Engineer: The target is the toxin HicA from Eubacteriales: MSTFIKFLLRLCRGPISNDISFDDMSRFLKSIGCSMRKKSGGSHRHFKHPDYEKTITLMENTAIRRYQINDVRELLEHLDMCPEEEE

The starting design is a nanobody: QVQLQESGGGLVQAGGSLRLSCAASGNILFIYDMGWYRQAPGKEREFVAGIKFSGRADYADSVKGRFTISRDNAKNTVYLQMNSLKPEDTAVYYCAVRALLESNLGKWTDYWGQGTQVTVSS

This is the structural model for those sequences.
């Protein structure tokens, strides 16, 4: 199983972890088609996917927080990229 | 580059069944959509069935209840089980995938198979 698929599956249904870096998440979001914008106001980075209305906001140089992982998970579910959960 | 290898077409009597397969190979990072389209002589190519990585499937109305699409994400392979076949199902069936390649990050590209003939005799 590729590193990309392993990372995707972690985001879709894995335990929420505090070891996902901004760089790893940024690279992943860009690889699936998000564009990143920096607006005034410090370390905020805004990720926009053309097929999704909401913007994903991350903070550069900090660990990715739980609510941000949930925001990415919602994007992935909207794109039908997450497998159905197994029980 | 992506190669799509289709198989399972052929000649079958009305009411019969066929199972199509299509394996995708190459430097593929992720396959978002896999599916089947068909084109009968003198007609435009039409959507038959599609399935996302999630397993969510969609069908053309003309095949609902008779055809079942599935995918094996570990093998990058899509299947179309065609039951209760009718002469109107006669067509060349094309496999299609929408994939992300390692060499083209951020850009989803459509790839098409060469097609496999399905002929349903009455």

How does it sit?

Analyst: All structures and binding effects here are computed, not measured. Numbering is sequential along each chain, not an antibody scheme.

The binder's L29, F30, Y32, F53 and L100 cover a hydrophobic patch made of the target's F4, I5, L8, L79, M81 and P83. In CDR2, K52, S54 and R56 surround target D80. In CDR3, G106 and W108 hydrogen-bond to the backbone of target S31 and I32.

Engineer: Does L29I/Y32Q, in CDR1, weaken or strengthen the grip?

Analyst: It strengthens the predicted grip greatly, and this becomes the working design. I29 still touches target F4 and adds a backbone hydrogen bond to S2. Q32 keeps tyrosine's hydrogen bond to the L79 backbone but gives up the ring's packing against L79 and M81. That ring seems dispensable, though neither mutation can be credited alone.

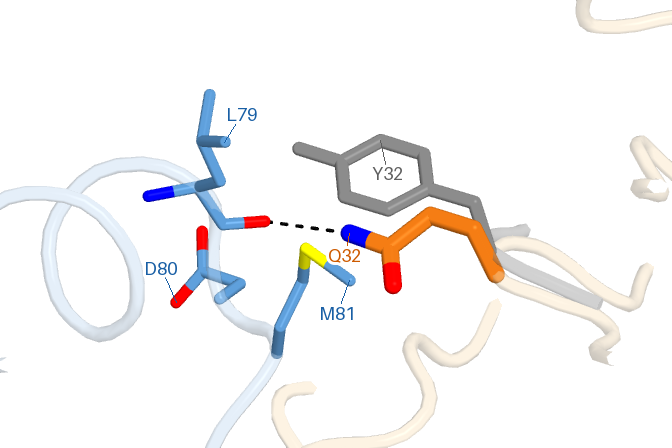
Y32Q beside target L79, D80 and M81, with the old side chain gray, the new one orange and target residues blue. In every panel, a dashed line is a polar contact in that particular model; some don't hold up in repeat predictions, and the text doesn't count them.

Engineer: Is S103D/K107S tolerated without loss of affinity?

Analyst: Yes, predicted affinity is about the same, and the working design stays. Neither CDR3 position touches the target consistently before or after, which may be why the shift in charge matters little.

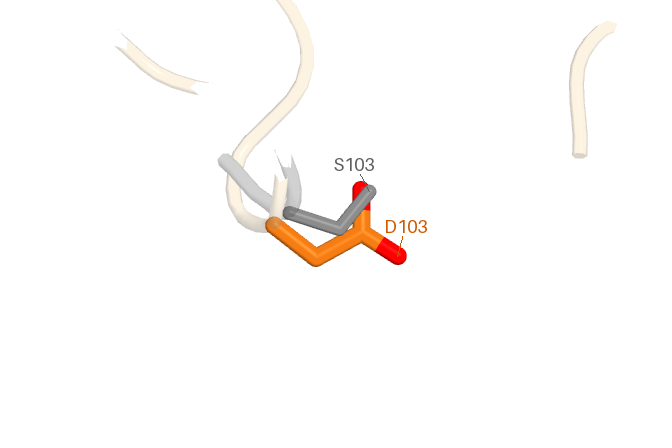
S103D, with no target residue near enough to draw.

Engineer: Does F30L/F53D bind more poorly than the working design?

Analyst: Yes, far more poorly in the prediction, with no reliable placement on the target. F30 had covered target F4, I5, L8 and M81, and F53 had met L8 and P83. Shrinking one ring and replacing the other with a charge probably leaves this greasy patch poorly covered.

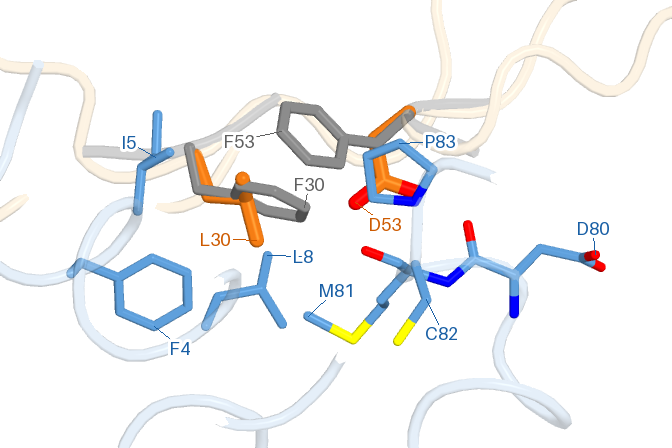
F30L/F53D laid onto the earlier pose, near target F4, I5, L8, M81 and P83.

Engineer: Does Q32M/G106Y leave binding unchanged?

Analyst: No, predicted binding goes down. M32 rests against target D80 and M81, but its side chain cannot donate the hydrogen bond to L79. Y106 trades glycine's backbone bond to S31 for packing against K30 and S31. The binder's L100 also leaves F4, and W108 leaves I32, suggesting that the bulky ring displaces CDR3.

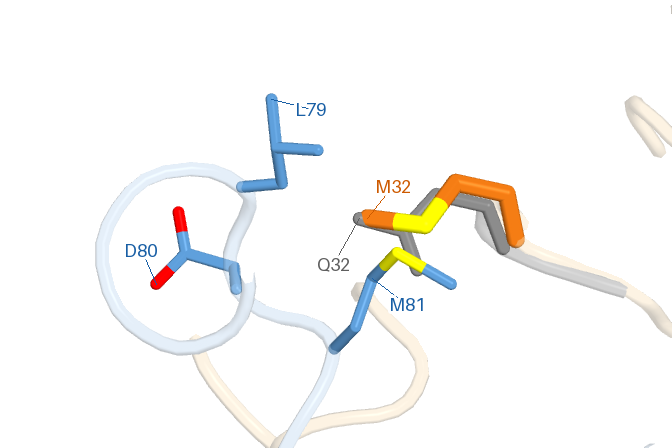
Q32M beside target L79, D80 and M81.

Engineer: Which way does K52Y/S103D move the grip?

Analyst: Neither way to speak of in the prediction, so it is not kept. Y52 lies against target D80 as lysine did, and the binder's S54 gains a hydrogen bond to D80. D103 stays clear of the target.

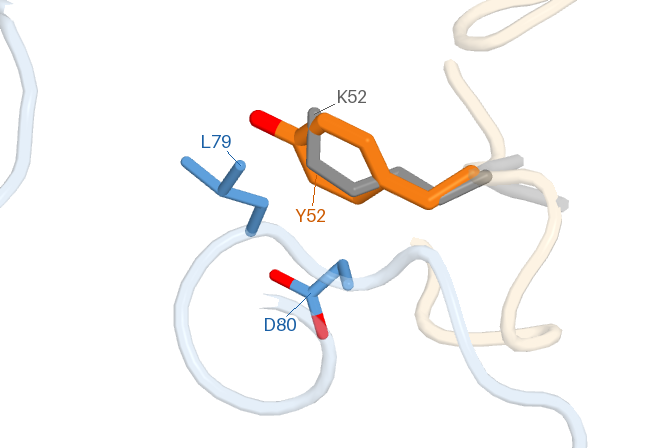
K52Y beside target L79 and D80.

Engineer: Is D33L/K52Y tolerated?

Analyst: Yes, and predicted affinity improves, making this the working design. Y52 again lies against target D80, while S54 exchanges a bond to that residue's backbone for one to its side chain. The binder's R98 gains a salt bridge to target D51, and L100 reaches I32.

Position 33 makes no lasting target contact with either residue. Since K52Y brought no gain in the previous trial, D33L probably contributes indirectly, perhaps by removing a negative charge that competed for R98.

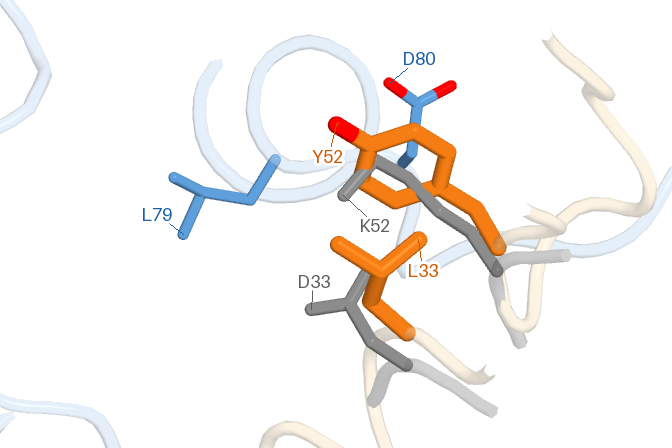
K52Y and D33L, with target L79 and D80.

Engineer: Is I29P/Y52K a poorer binder than the working design?

Analyst: Yes, predicted binding is much poorer. P29 has a backbone bond to target S2 but loses isoleucine's contact with F4. K52 forms a salt bridge with D80, yet the links from R98 to D51 and L100 to I32 disappear. Proline may constrain CDR1 awkwardly, though the reversion to lysine could share the blame.

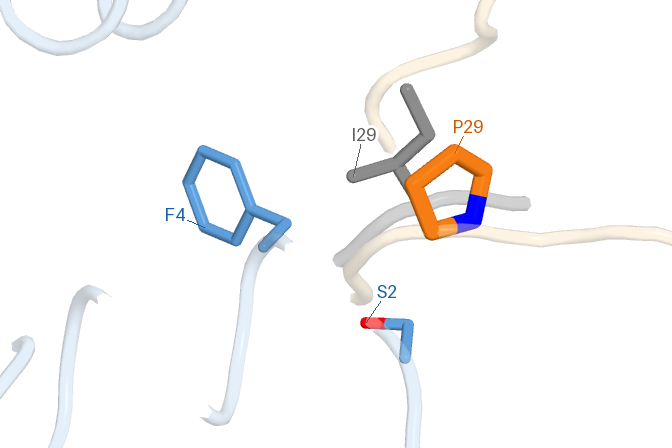
I29P beside target S2 and F4.

Engineer: Does F30L/S54G leave binding as it is?

Analyst: No, computed binding falls sharply. L30 touches target F4, I5 and M81 but misses L8. G54 keeps the backbone bond to D80, but loses serine's side-chain bond and packing there, along with the backbone bond to E84. The R98 salt bridge goes too. Both smaller residues plausibly loosen the fit.

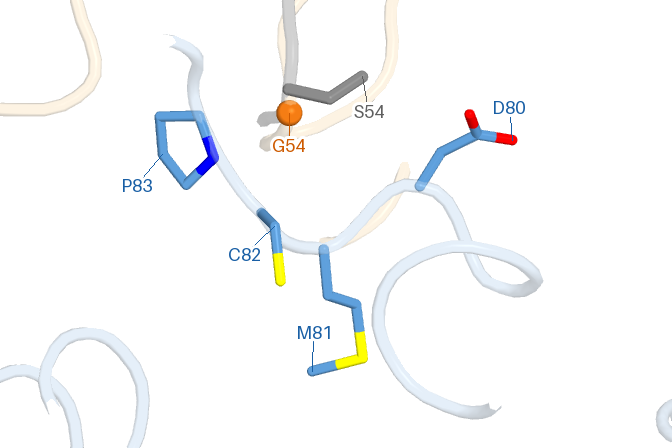
S54G beside target D80, M81, C82 and P83.

Engineer: Does F53N/R98P weaken or strengthen the grip?

Analyst: It weakens the predicted grip severely, leaving the binder's position uncertain. F53 had rested on target M81 and P83, a poor setting for a polar amide. Proline cannot replace R98's salt bridge to D51 and may distort the base of CDR3.

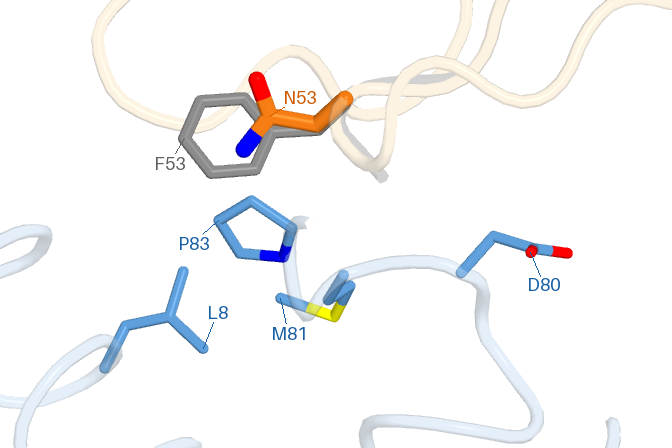
F53N laid onto the earlier pose, near target L8, D80, M81 and P83.

Engineer: Can the binder take I29G/Q32L without losing affinity?

Analyst: Yes, predicted affinity is comparable, and the working design stays. G29 gives up target F4 and makes a backbone bond to S2. L32 loses the bond to L79 and only grazes L79, D80 and M81. The links from R98 to D51 and L100 to I32 also vanish, so none of these lost contacts looks indispensable. The binder's L105 now reaches F4 and may compensate, but the contacts do not fully explain the result.

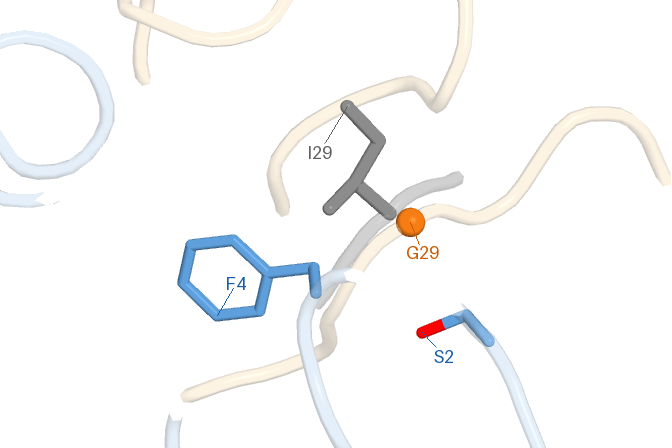
I29G beside target S2 and F4.

Engineer: Does Y52M/L100A bind more weakly?

Analyst: Yes, the prediction is much weaker. M52 still leans on target D80, but A100 falls short of F4 and I32, which leucine touched. W108 loses its bond to I32, and R98 its salt bridge. I suspect the missing leucine bulk, although this trial does not isolate it.

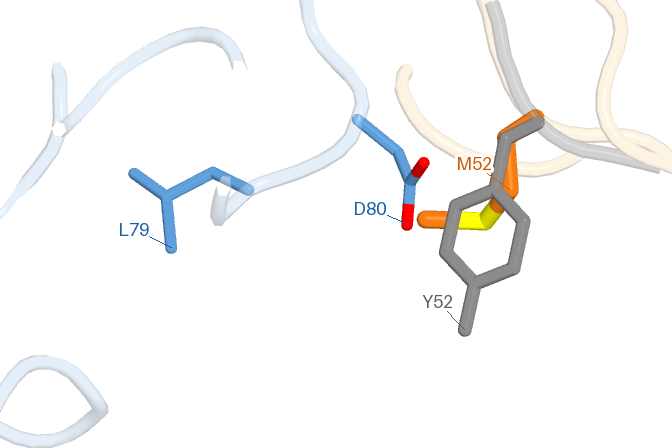
Y52M beside target L79 and D80.

Engineer: Is binding unchanged with Q32K/R98Y?

Analyst: No, predicted binding drops steeply. K32 keeps the bond to the target's L79 backbone and adds packing there, while uncharged Y98 loses D51 and finds no replacement. The binder's S54 also loses its side-chain bond to D80, and L105 leaves S31. The salt bridge alone is unlikely to explain this, since I29G/Q32L lost it at little cost.

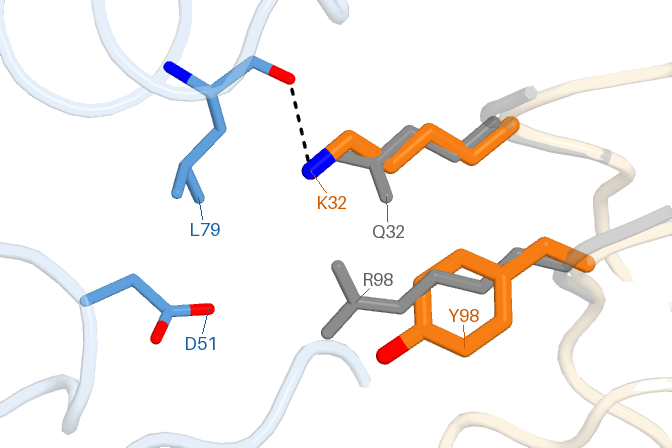
Q32K and R98Y, with target D51 and L79.

Engineer: What does F30N/S54N do to the grip?

Analyst: It weakens the modelled grip drastically, and no dependable binding arrangement emerges. N30 puts a polar group where the ring met target F4, L8 and M81. N54 brings extra bulk to serine's close fit against D80 and E84. Either could be responsible.

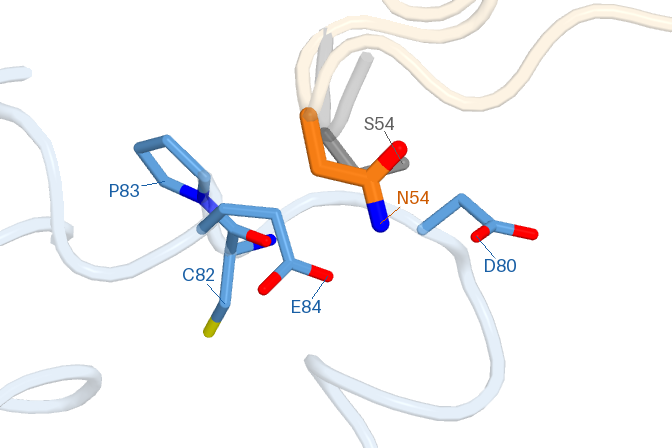
S54N laid onto the earlier pose, near target D80, C82, P83 and E84.

Engineer: Is affinity preserved with S54Y/R56Y?

Analyst: No, much of the predicted affinity is lost, and the docking becomes uncertain. The change removes both serine's hydroxyl and arginine's salt bridge from their places beside target D80. Two large rings probably crowd this loop.

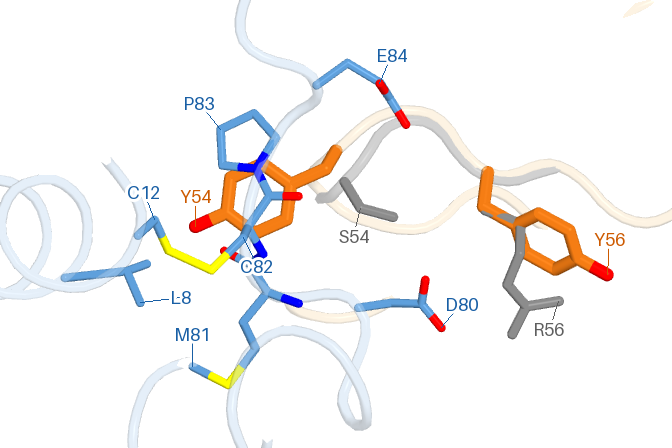
S54Y/R56Y laid onto the earlier pose, near target L8, C12 and D80 through E84.

Engineer: Does S54R/L100G fall below the working design?

Analyst: Yes, far below in predicted binding, with no trustworthy placement. Arginine might seem suited to the acidic target residues D80 and E84, but it may be too long where the backbones meet. Glycine also removes the side chain that touched F4 and I32.

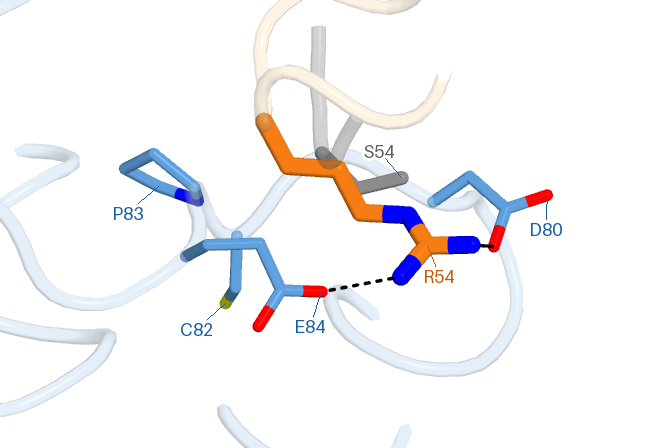
S54R beside target D80, C82, P83 and E84.

Engineer: Does S54N/L100W leave binding unchanged?

Analyst: No, computed binding goes far down, and the complex is poorly defined. Tryptophan is hydrophobic but may overfill leucine's place by target F4 and I32. With N54 also replacing the serine at D80, I cannot separate the effects.

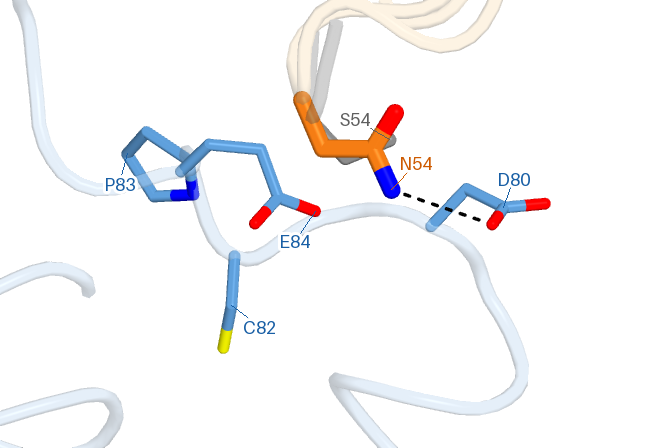
S54N beside target D80, C82, P83 and E84.

Engineer: Does I29F/S54Q loosen or tighten the grip?

Analyst: It loosens the predicted grip greatly, again with no settled position. F29 enlarges the residue beside target F4, while Q54 puts a longer side chain at the D80 contact. Hydrogen-bonding ability alone seems insufficient to stand in for serine.

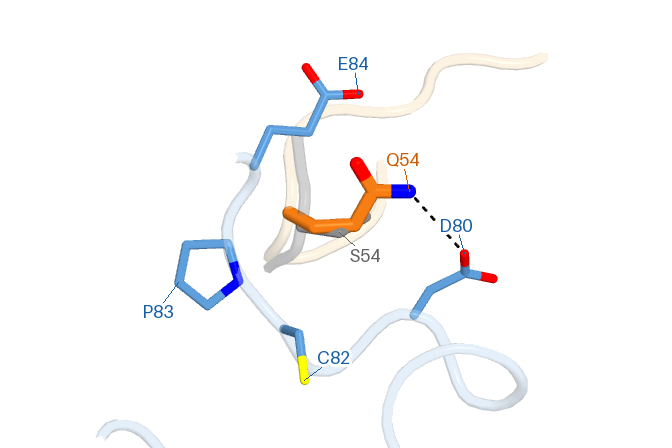
S54Q beside target D80, C82, P83 and E84.

Engineer: Is I29F/F30L tolerated?

Analyst: No, predicted affinity falls heavily. Both residues touch target F4, but position 30 no longer reaches L8 or M81. A ring at 29 apparently cannot substitute for one at 30.

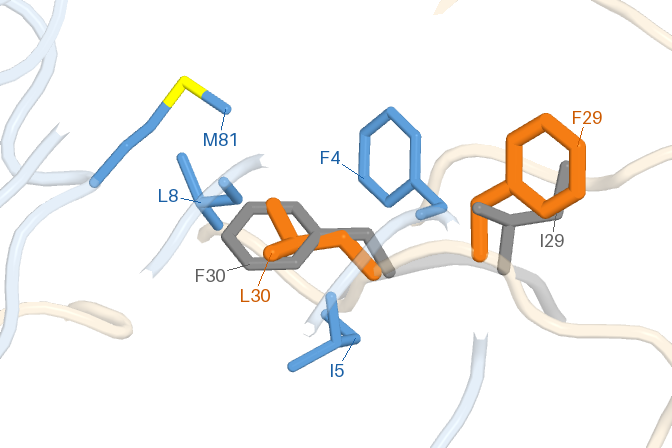
I29F/F30L beside target F4, I5, L8 and M81.

Engineer: Which design is best overall?

Analyst: The one carrying L29I/Y32Q/D33L/K52Y, which has a confidently modelled interface and is predicted to bind far better than the start: QVQLQESGGGLVQAGGSLRLSCAASGNIIFIQLMGWYRQAPGKEREFVAGIYFSGRADYADSVKGRFTISRDNAKNTVYLQMNSLKPEDTAVYYCAVRALLESNLGKWTDYWGQGTQVTVSS

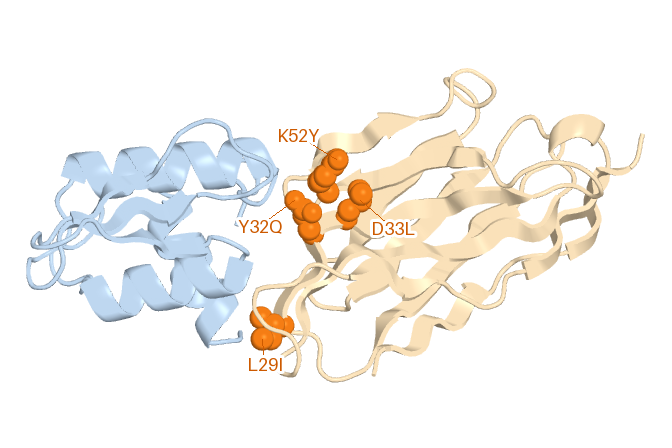
The final complex, with the target pale blue, the binder pale orange and side chains that differ from the start as orange spheres.

Engineer: What does this target want from a binder?

Analyst: The predictions favor hydrophobic cover with a polar rim, though paired mutations make each individual assignment an inference. The binder's F30 supplies a ring for target F4, L8 and M81, and F53 another for M81 and P83. L100 provides a medium-sized hydrophobic side chain for F4 and I32.

At target D80, they favor the binder's small, hydroxyl-bearing S54, flanked by Y52 and positively charged R56. Every variant replacing S54 fares far worse. R98 offers a positive charge to target D51, apparently helped by an uncharged residue at binder position 33. G106 and W108 hold the backbone of target S31 and I32.

Binder positions 29 and 32 have some latitude, with isoleucine and glutamine in the best design, and the changes at 103 and 107 matter little. The predictions argue against smaller or polar residues at 30 and 53, any of the tested departures from S54, R98 or L100, proline or phenylalanine at 29, and bulk at 106.